Designing a minibinder for MJ0572

The target is MJ0572, an uncharacterized protein from Methanocaldococcus jannaschii, or possibly one domain of it. The site is a helical surface with both nonpolar and polar side chains, and the binder has 64 residues.

Target sequence: MDENIKKAEYYYKKGVEVGNKGDVEKALEYFNKAIELNPFYRDAWFNKALALRILGRYEEARECFFRGLAVEKHLTHKKYNSDDEK

Starting binder: MTLEELKKELEKKLKKVKKESENRLGIVDETPLFDAFIEFVMENKVSWSYISDLADVTKNVIEQ

Predicted complex (target, then binder):
Amino acid sequence: MDENIKKAEYYYKKGVEVGNKGDVEKALEYFNKAIELNPFYRDAWFNKALALRILGRYEEARECFFRGLAVEKHLTHKKYNSDDEK
Amino acid sequence: MTLEELKKELEKKLKKVKKESENRLGIVDETPLFDAFIEFVMENKVSWSYISDLADVTKNVIEQ
């Protein structure tokens, strides 16, 4: 697995953790880091959309949601993992 | 609510919103579906670990 993909997963999981604790601003920071490392990280785009919406940043939230949708559509032809693991 | 209960309830809400949008516009407008998804997540205080699963439900309704 690409080292950046592993780091992106780490930051995504940290974002989920702090978001569940109510620290939405920190969650947003973690999802941004995940996306920086992996711009095709569909799940991070969706959780970023939630964070932005809670913070009142409606247009940015909508854009992030549709970016998550576009990643899925864009990559349906391509094998999703270059590494085998679940 | 369990994730399965949340997925079922979200799917019902999204299908209703989609049908209402199609009746008004004759085509699917994805914005009302995004709004409904987000409102549902916020109203039910859904765990952040469930968001991508619920987004998948939303994606599937959009694509039907």

Every structure here, and every verdict on whether binding rises, falls or holds, is computed rather than measured. Each round mutates the running best, initially the starting binder. Residues belong to the binder unless identified as the target's.

1. What does F34E+I51Q+S52R do to affinity? Prediction: it lowers it sharply. Beforehand, F34 rests on target A61, R62 and F65, I51 on target F46, N47 and L50, and S52 on target D43. The variant cannot be placed reliably, plausibly because two nonpolar contacts turn polar. The starting binder stays.

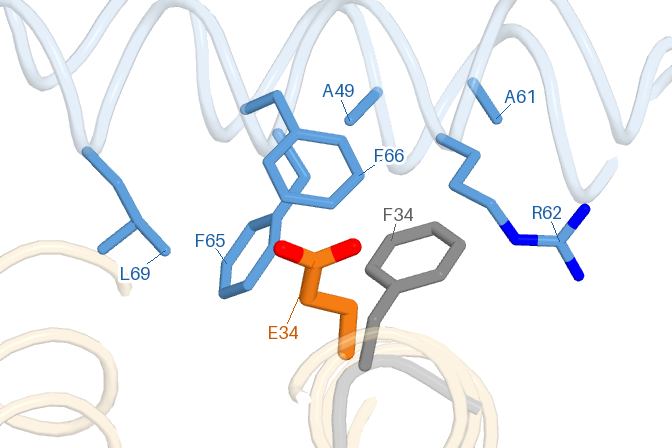
F34E near target A61, R62 and F65, with the old side chain gray, the new one orange and target residues blue. The close-ups each come from a single predicted structure, whose polar contacts are dashed; the description keeps to bonds found in a majority of the models.

2. Is E30N+W48K+A55Y positive, negative or null for affinity? Prediction: strongly negative. Originally, E30 touches target F66 and A55 target F46. W48, on helix 3, nestles among target V16, V24, F31, L50 and I54 and hydrogen-bonds to the backbone of target G19. Lysine seems ill suited to that pocket, though this rejected variant has no trustworthy pose.

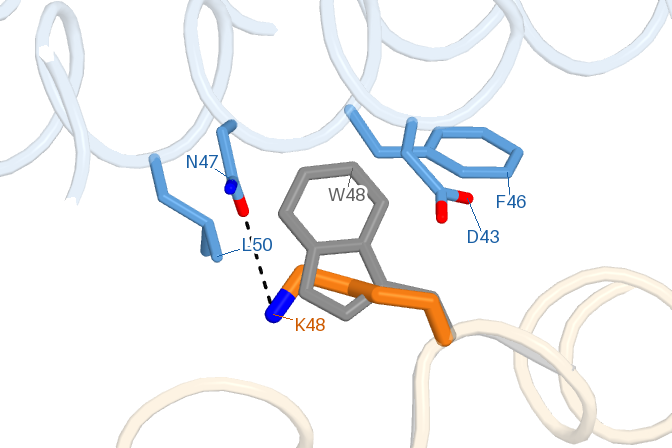
W48K near target D43, F46 and N47, with the old binder laid onto the new pose.

3. Does the F37M+I38M variant gain or lose affinity? Prediction: it gains slightly. These helix 2 positions keep their partners, target F65 for M37 and target L50 and R53 for M38. Flexible methionines may ease the fit, as F34 now reaches target F66, and D35 and E39 form salt bridges with target R53. Both mutations carry forward.

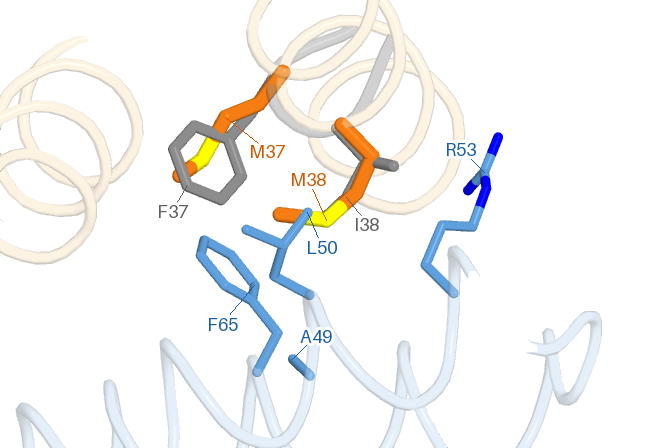
F37M+I38M with target L50, R53 and F65.

4. What consequence does T31N+E39D have for binding? Prediction: essentially none. N31 adds a hydrogen bond to target R62, which threonine already touches, and D39 preserves the salt bridge to target R53. Elsewhere, D35 pairs with target R62 while A55 leaves target F65, so gains and losses may cancel. The running best stands.

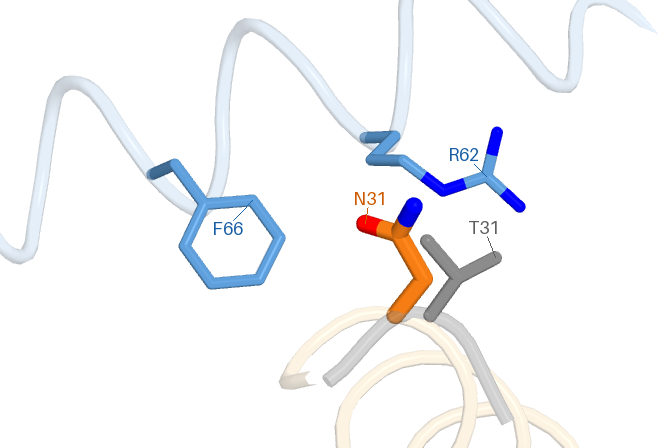
T31N beside target R62 and F66.

5. What does M38Y+M42W+W48N do to affinity? Prediction: it lowers it. Y38 gains a hydrogen bond to the backbone of target F46, but W42 only grazes target I54, where methionine packs. N48 retains just target V16 and N47. An underfilled pocket is a likely cost, and nothing is kept.

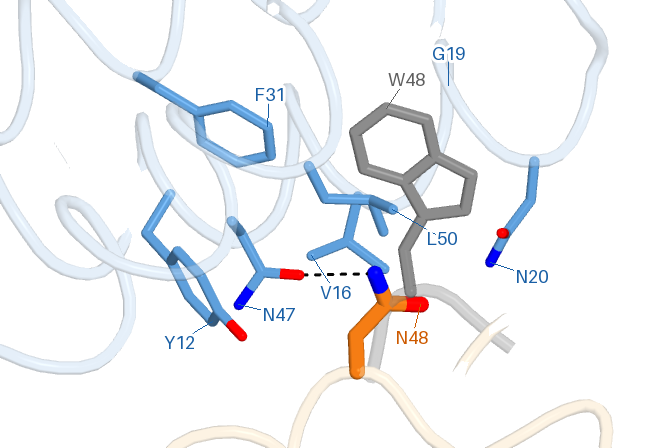
W48N among target V16, F31, N47 and L50.

6. Is D35F+W48Y positive, negative or null for affinity? Prediction: null, most likely. F35 trades a salt bridge with target R53 for contact with target Y58. Y48 keeps many of tryptophan's partners, including target V16, F31 and L50, suggesting that another aromatic ring can serve. The running best is unchanged.

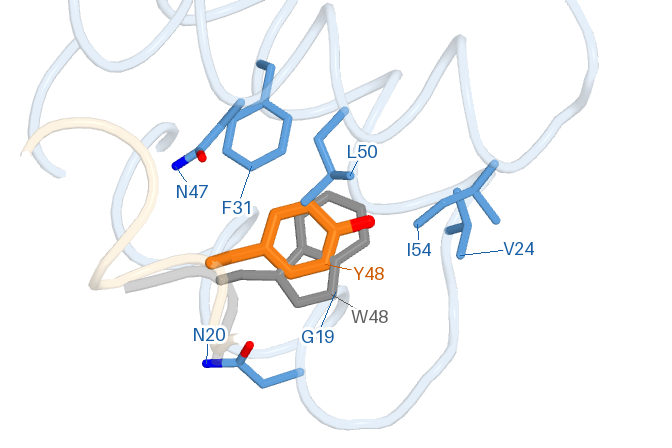
W48Y among target G19, N20, F31 and L50.

7. Does the W48K+A55Y variant gain or lose affinity? Prediction: it loses heavily. The binder shifts: K48 leaves the pocket for target D43, F46 and N47, and position 55 moves from target F46 and F65 to target F66 and L69. Charge at 48, bulk at 55 or both could be responsible. Neither is kept.

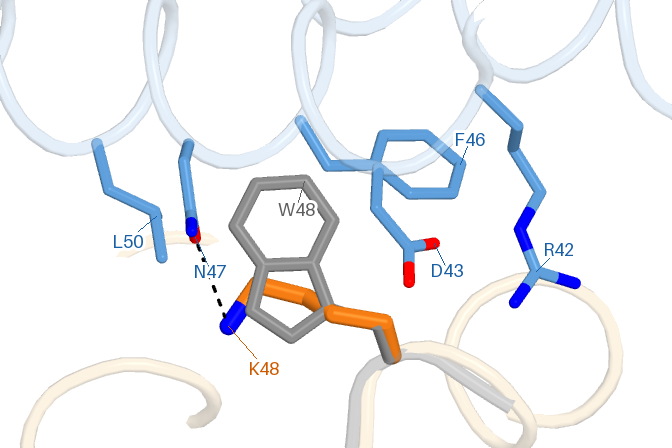
W48K near target D43, F46 and N47, with the old binder overlaid on the new pose.

8. What consequence does E30Q+M42K+K59M have for binding? Prediction: it becomes weaker. Q30 still meets target F66, and M59 extends beyond target L69 to target R42, F46 and E72. However, K42 loses methionine's hold on target R53 and I54, perhaps repelled by the arginine. The variant is dropped.

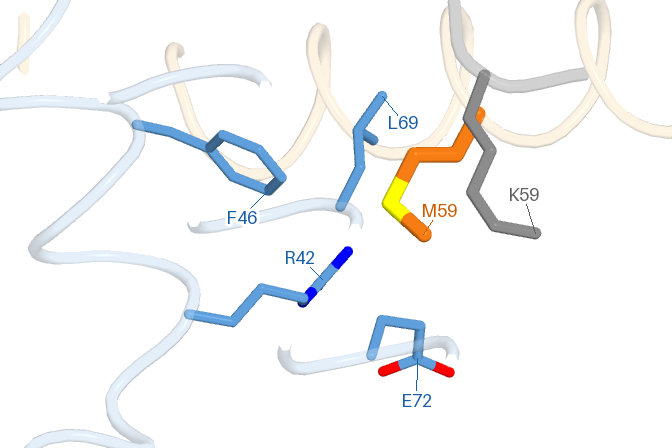
K59M with target R42, F46, L69 and E72.

9. What does E30Q+T31S+M42K do to affinity? Prediction: it lowers it slightly. Q30 stays on target F66, the smaller S31 merely brushes target R62, and K42 again finds no stable partner. Suspicion falls on lysine, although it is never separated from E30Q. The running best remains.

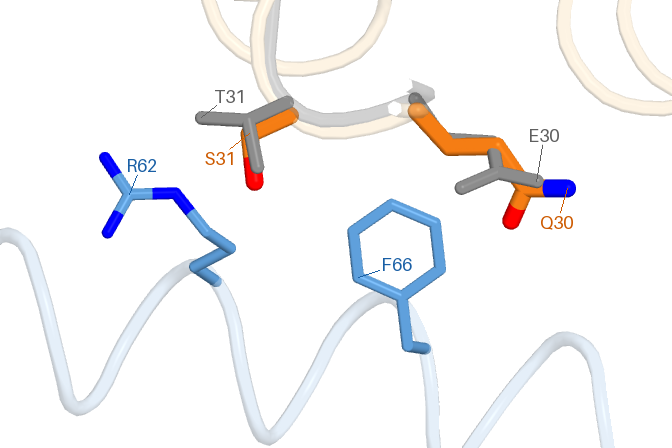
E30Q+T31S beside target R62 and F66.

10. Is E30P+T31N+S52P positive, negative or null for affinity? Prediction: slightly positive. P30 keeps target F66, N31 hydrogen-bonds to target R62, and P52 keeps target D43 while releasing target F46. The contacts hardly explain the gain; prolines near the starts of helices may steady the backbone. All three carry forward.

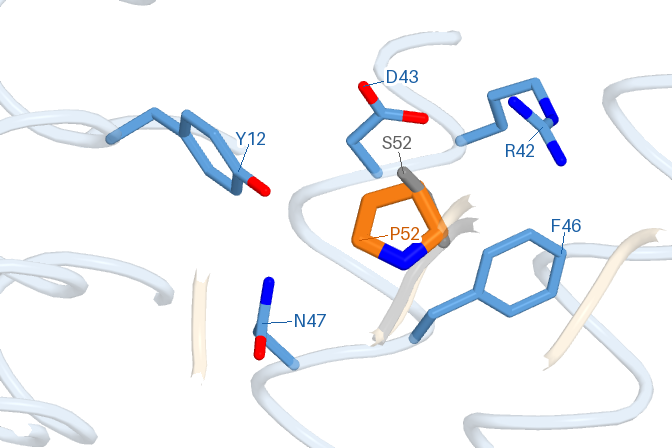
S52P near target D43 and F46.

11. Does the M42W+P52M+A55F variant gain or lose affinity? Prediction: it loses a great deal. W42 stays on target I54, M52 adds target R42 and F46, and F55 keeps target F46 and F65. Yet N31 parts from target R62 and M37 from target F65, suggesting that the added bulk displaces helix 2. Nothing carries forward.

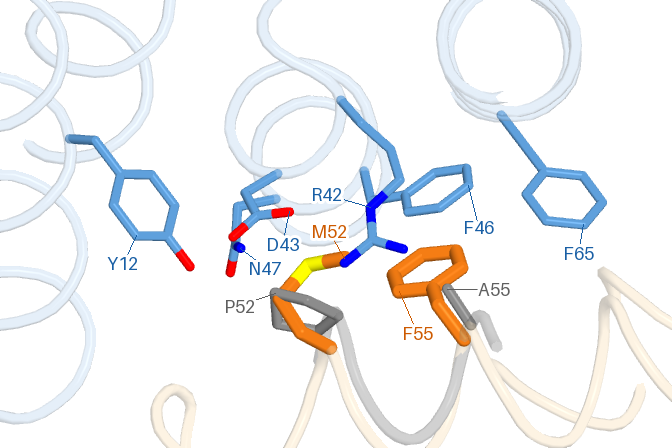
P52M+A55F with target R42, D43, F46 and F65.

12. What consequence does E39Q+P52L have for binding? Prediction: it weakens. L52 spreads from target D43 onto target R42 and F46, but Q39 reduces a salt bridge with target R53 to a hydrogen bond, and D35 loses its bridge there too. Lost charge pairing or crowding at 52 could explain it. Both mutations are discarded.

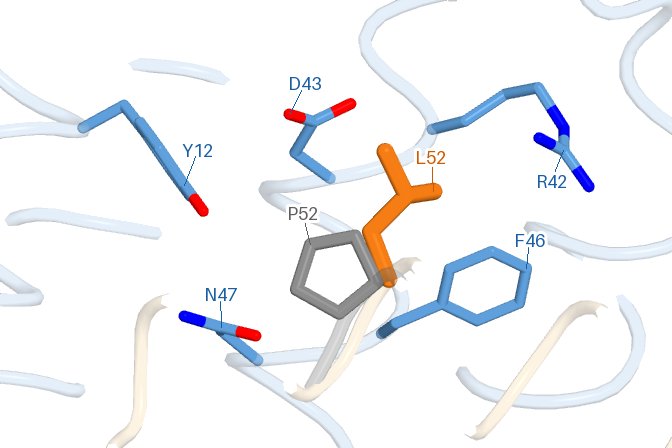
P52L near target R42, D43 and F46.

13. What does N31E+W48D+A55M do to affinity? Prediction: it lowers it greatly. In the running best, N31 bonds to target R62, W48 fills its pocket and A55 lies against target F46 and F65. The variant has no dependable pose and is set aside. Burying aspartate among nonpolar side chains would probably be costly.

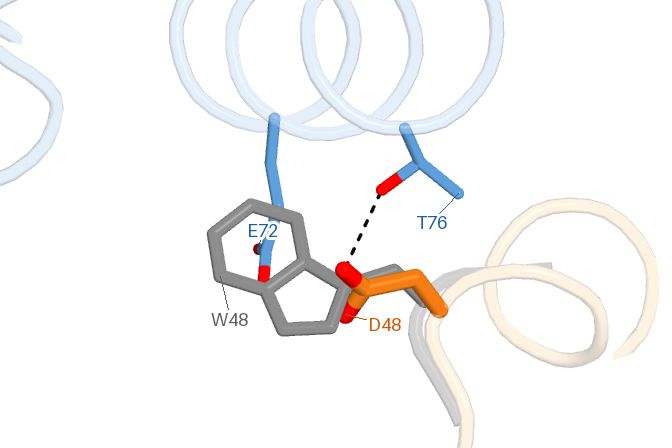
W48D near target E72 and T76, with the old binder superimposed on the new pose.

14. Is K15Q+M42L+T58V positive, negative or null for affinity? Prediction: mildly positive. Position 15, on helix 1, makes no lasting contact either way. L42 keeps target I54, V58 keeps target F65, and F34 regains target F66. Valine replaces threonine's hydroxyl with a methyl, which may better suit the aromatic neighbor. All three are kept.

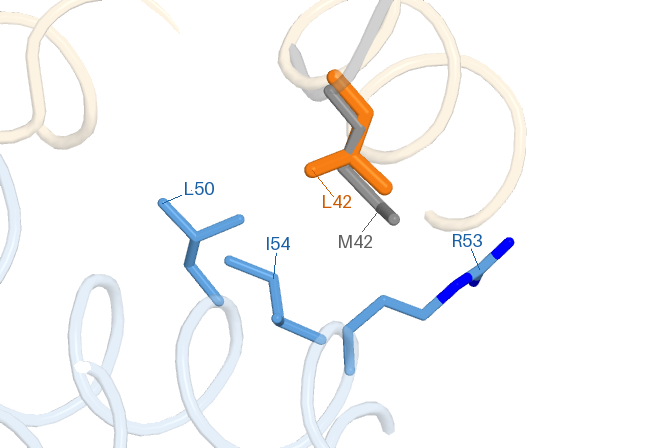
M42L with target L50, R53 and I54.

15. Does the M37F+E39D+P52S variant gain or lose affinity? Prediction: neither, to any meaningful degree. F37 still meets target F65, D39 turns a marginal contact with target R53 into a salt bridge, and S52 adds a hydrogen bond to target D43. Such bonds may do little more than replace bonds to water. The running best holds.

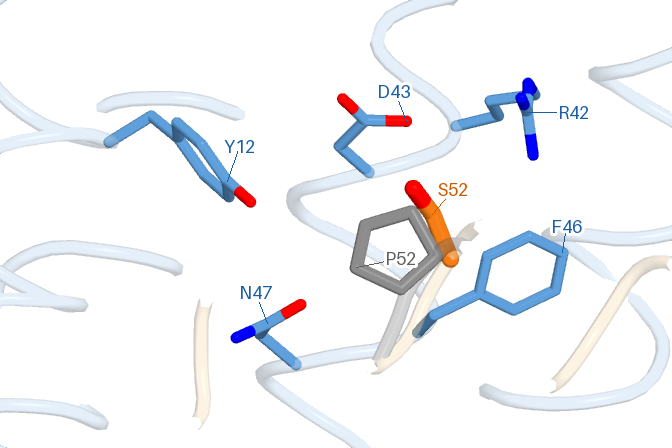
P52S beside target D43 and F46.

16. What consequence does D35E+I51Q have for binding? Prediction: it becomes much weaker. E35 keeps the bridge to target R53 but loses target R62. Q51 retains isoleucine's neighbors and hydrogen-bonds to the backbone of target F46, while P30 and F34 lose target F66. Burying an amide may cost more than that bond repays, consistent with round 1. Neither mutation is adopted.

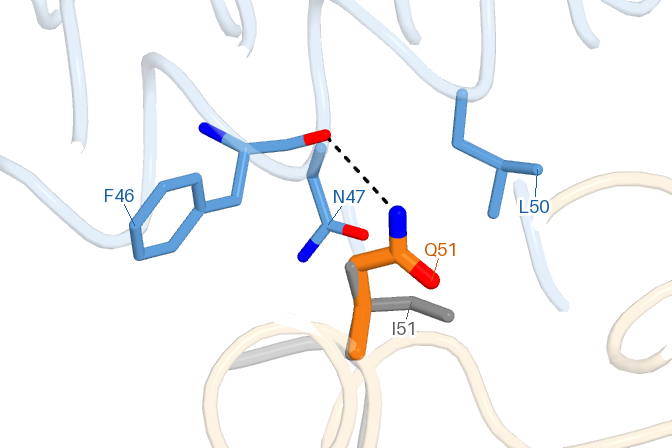
I51Q among target F46, N47 and L50.

17. What does I27K+P32A+S47P do to affinity? Prediction: it raises it slightly. Loop position 27 and helix 2 position 32 have no stable target contact before or after. P47, also in a loop, gives up serine's hydrogen bond to target N20. The contacts do not explain the gain. This becomes the running best.

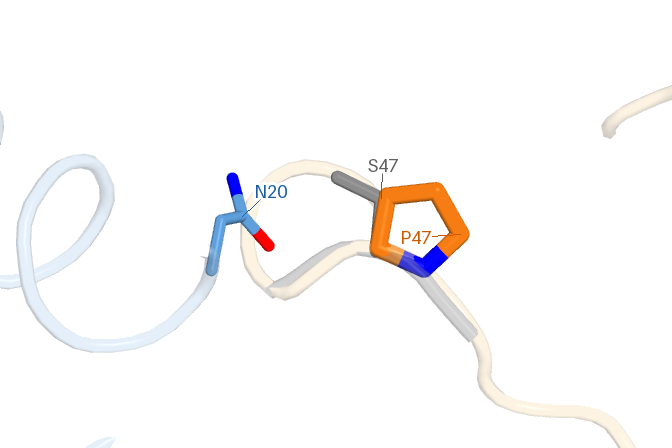
S47P beside target N20.

18. Is P30Q+M37F+A55H positive, negative or null for affinity? Prediction: strongly negative. Q30 and F37 keep target F66 and F65, respectively. H55 adds target L69, which K59 loses, and D35 loses both salt bridges. Since M37F is tolerated in round 15, crowding at 55 is a plausible cause. The variant is dropped.

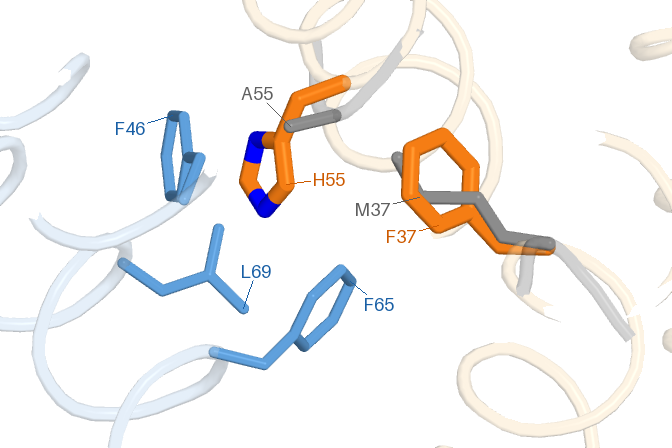
M37F+A55H with target F46, F65 and L69.

The overall best comes from round 17 and is predicted to bind far better than the starting binder. It carries K15Q+I27K+E30P+T31N+P32A+F37M+I38M+M42L+S47P+S52P+T58V.

Final binder: MTLEELKKELEKKLQKVKKESENRLGKVDPNALFDAMMEFVLENKVPWSYIPDLADVVKNVIEQ

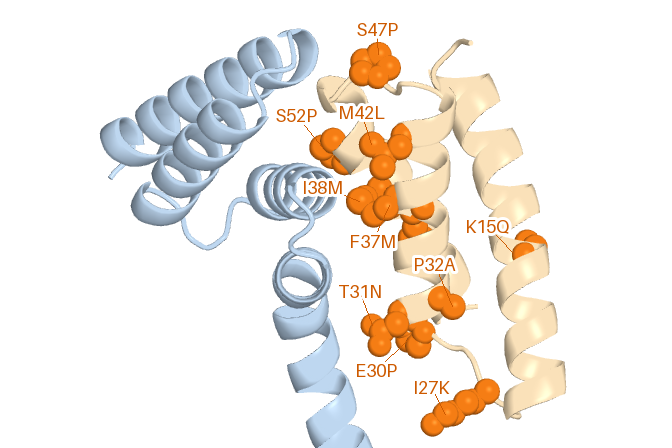
The final complex, with the target pale blue, the binder pale orange and side chains that differ from the start as orange spheres.

What does this target want? On helix 3, the predictions favor tryptophan, or possibly tyrosine, at 48 for the pocket around target V16, F31 and L50, with isoleucine at 51, proline or serine at 52 and alanine at 55. They favor nonpolar side chains at 34, 37 and 58 around target F65, and at 38, 41 and 42 along target L50 and I54. Charges complete the modelled interface: D35 pairs with target R53 and R62, D56 with target R42, and K59 with target E72.

Because mutations come in groups, individual effects remain inferences. Still, the predictions argue against charged or small polar residues at 48, polar replacements at 34 or 51, lysine or tryptophan at 42, and added bulk at 52 or 55, even when these bring new contacts.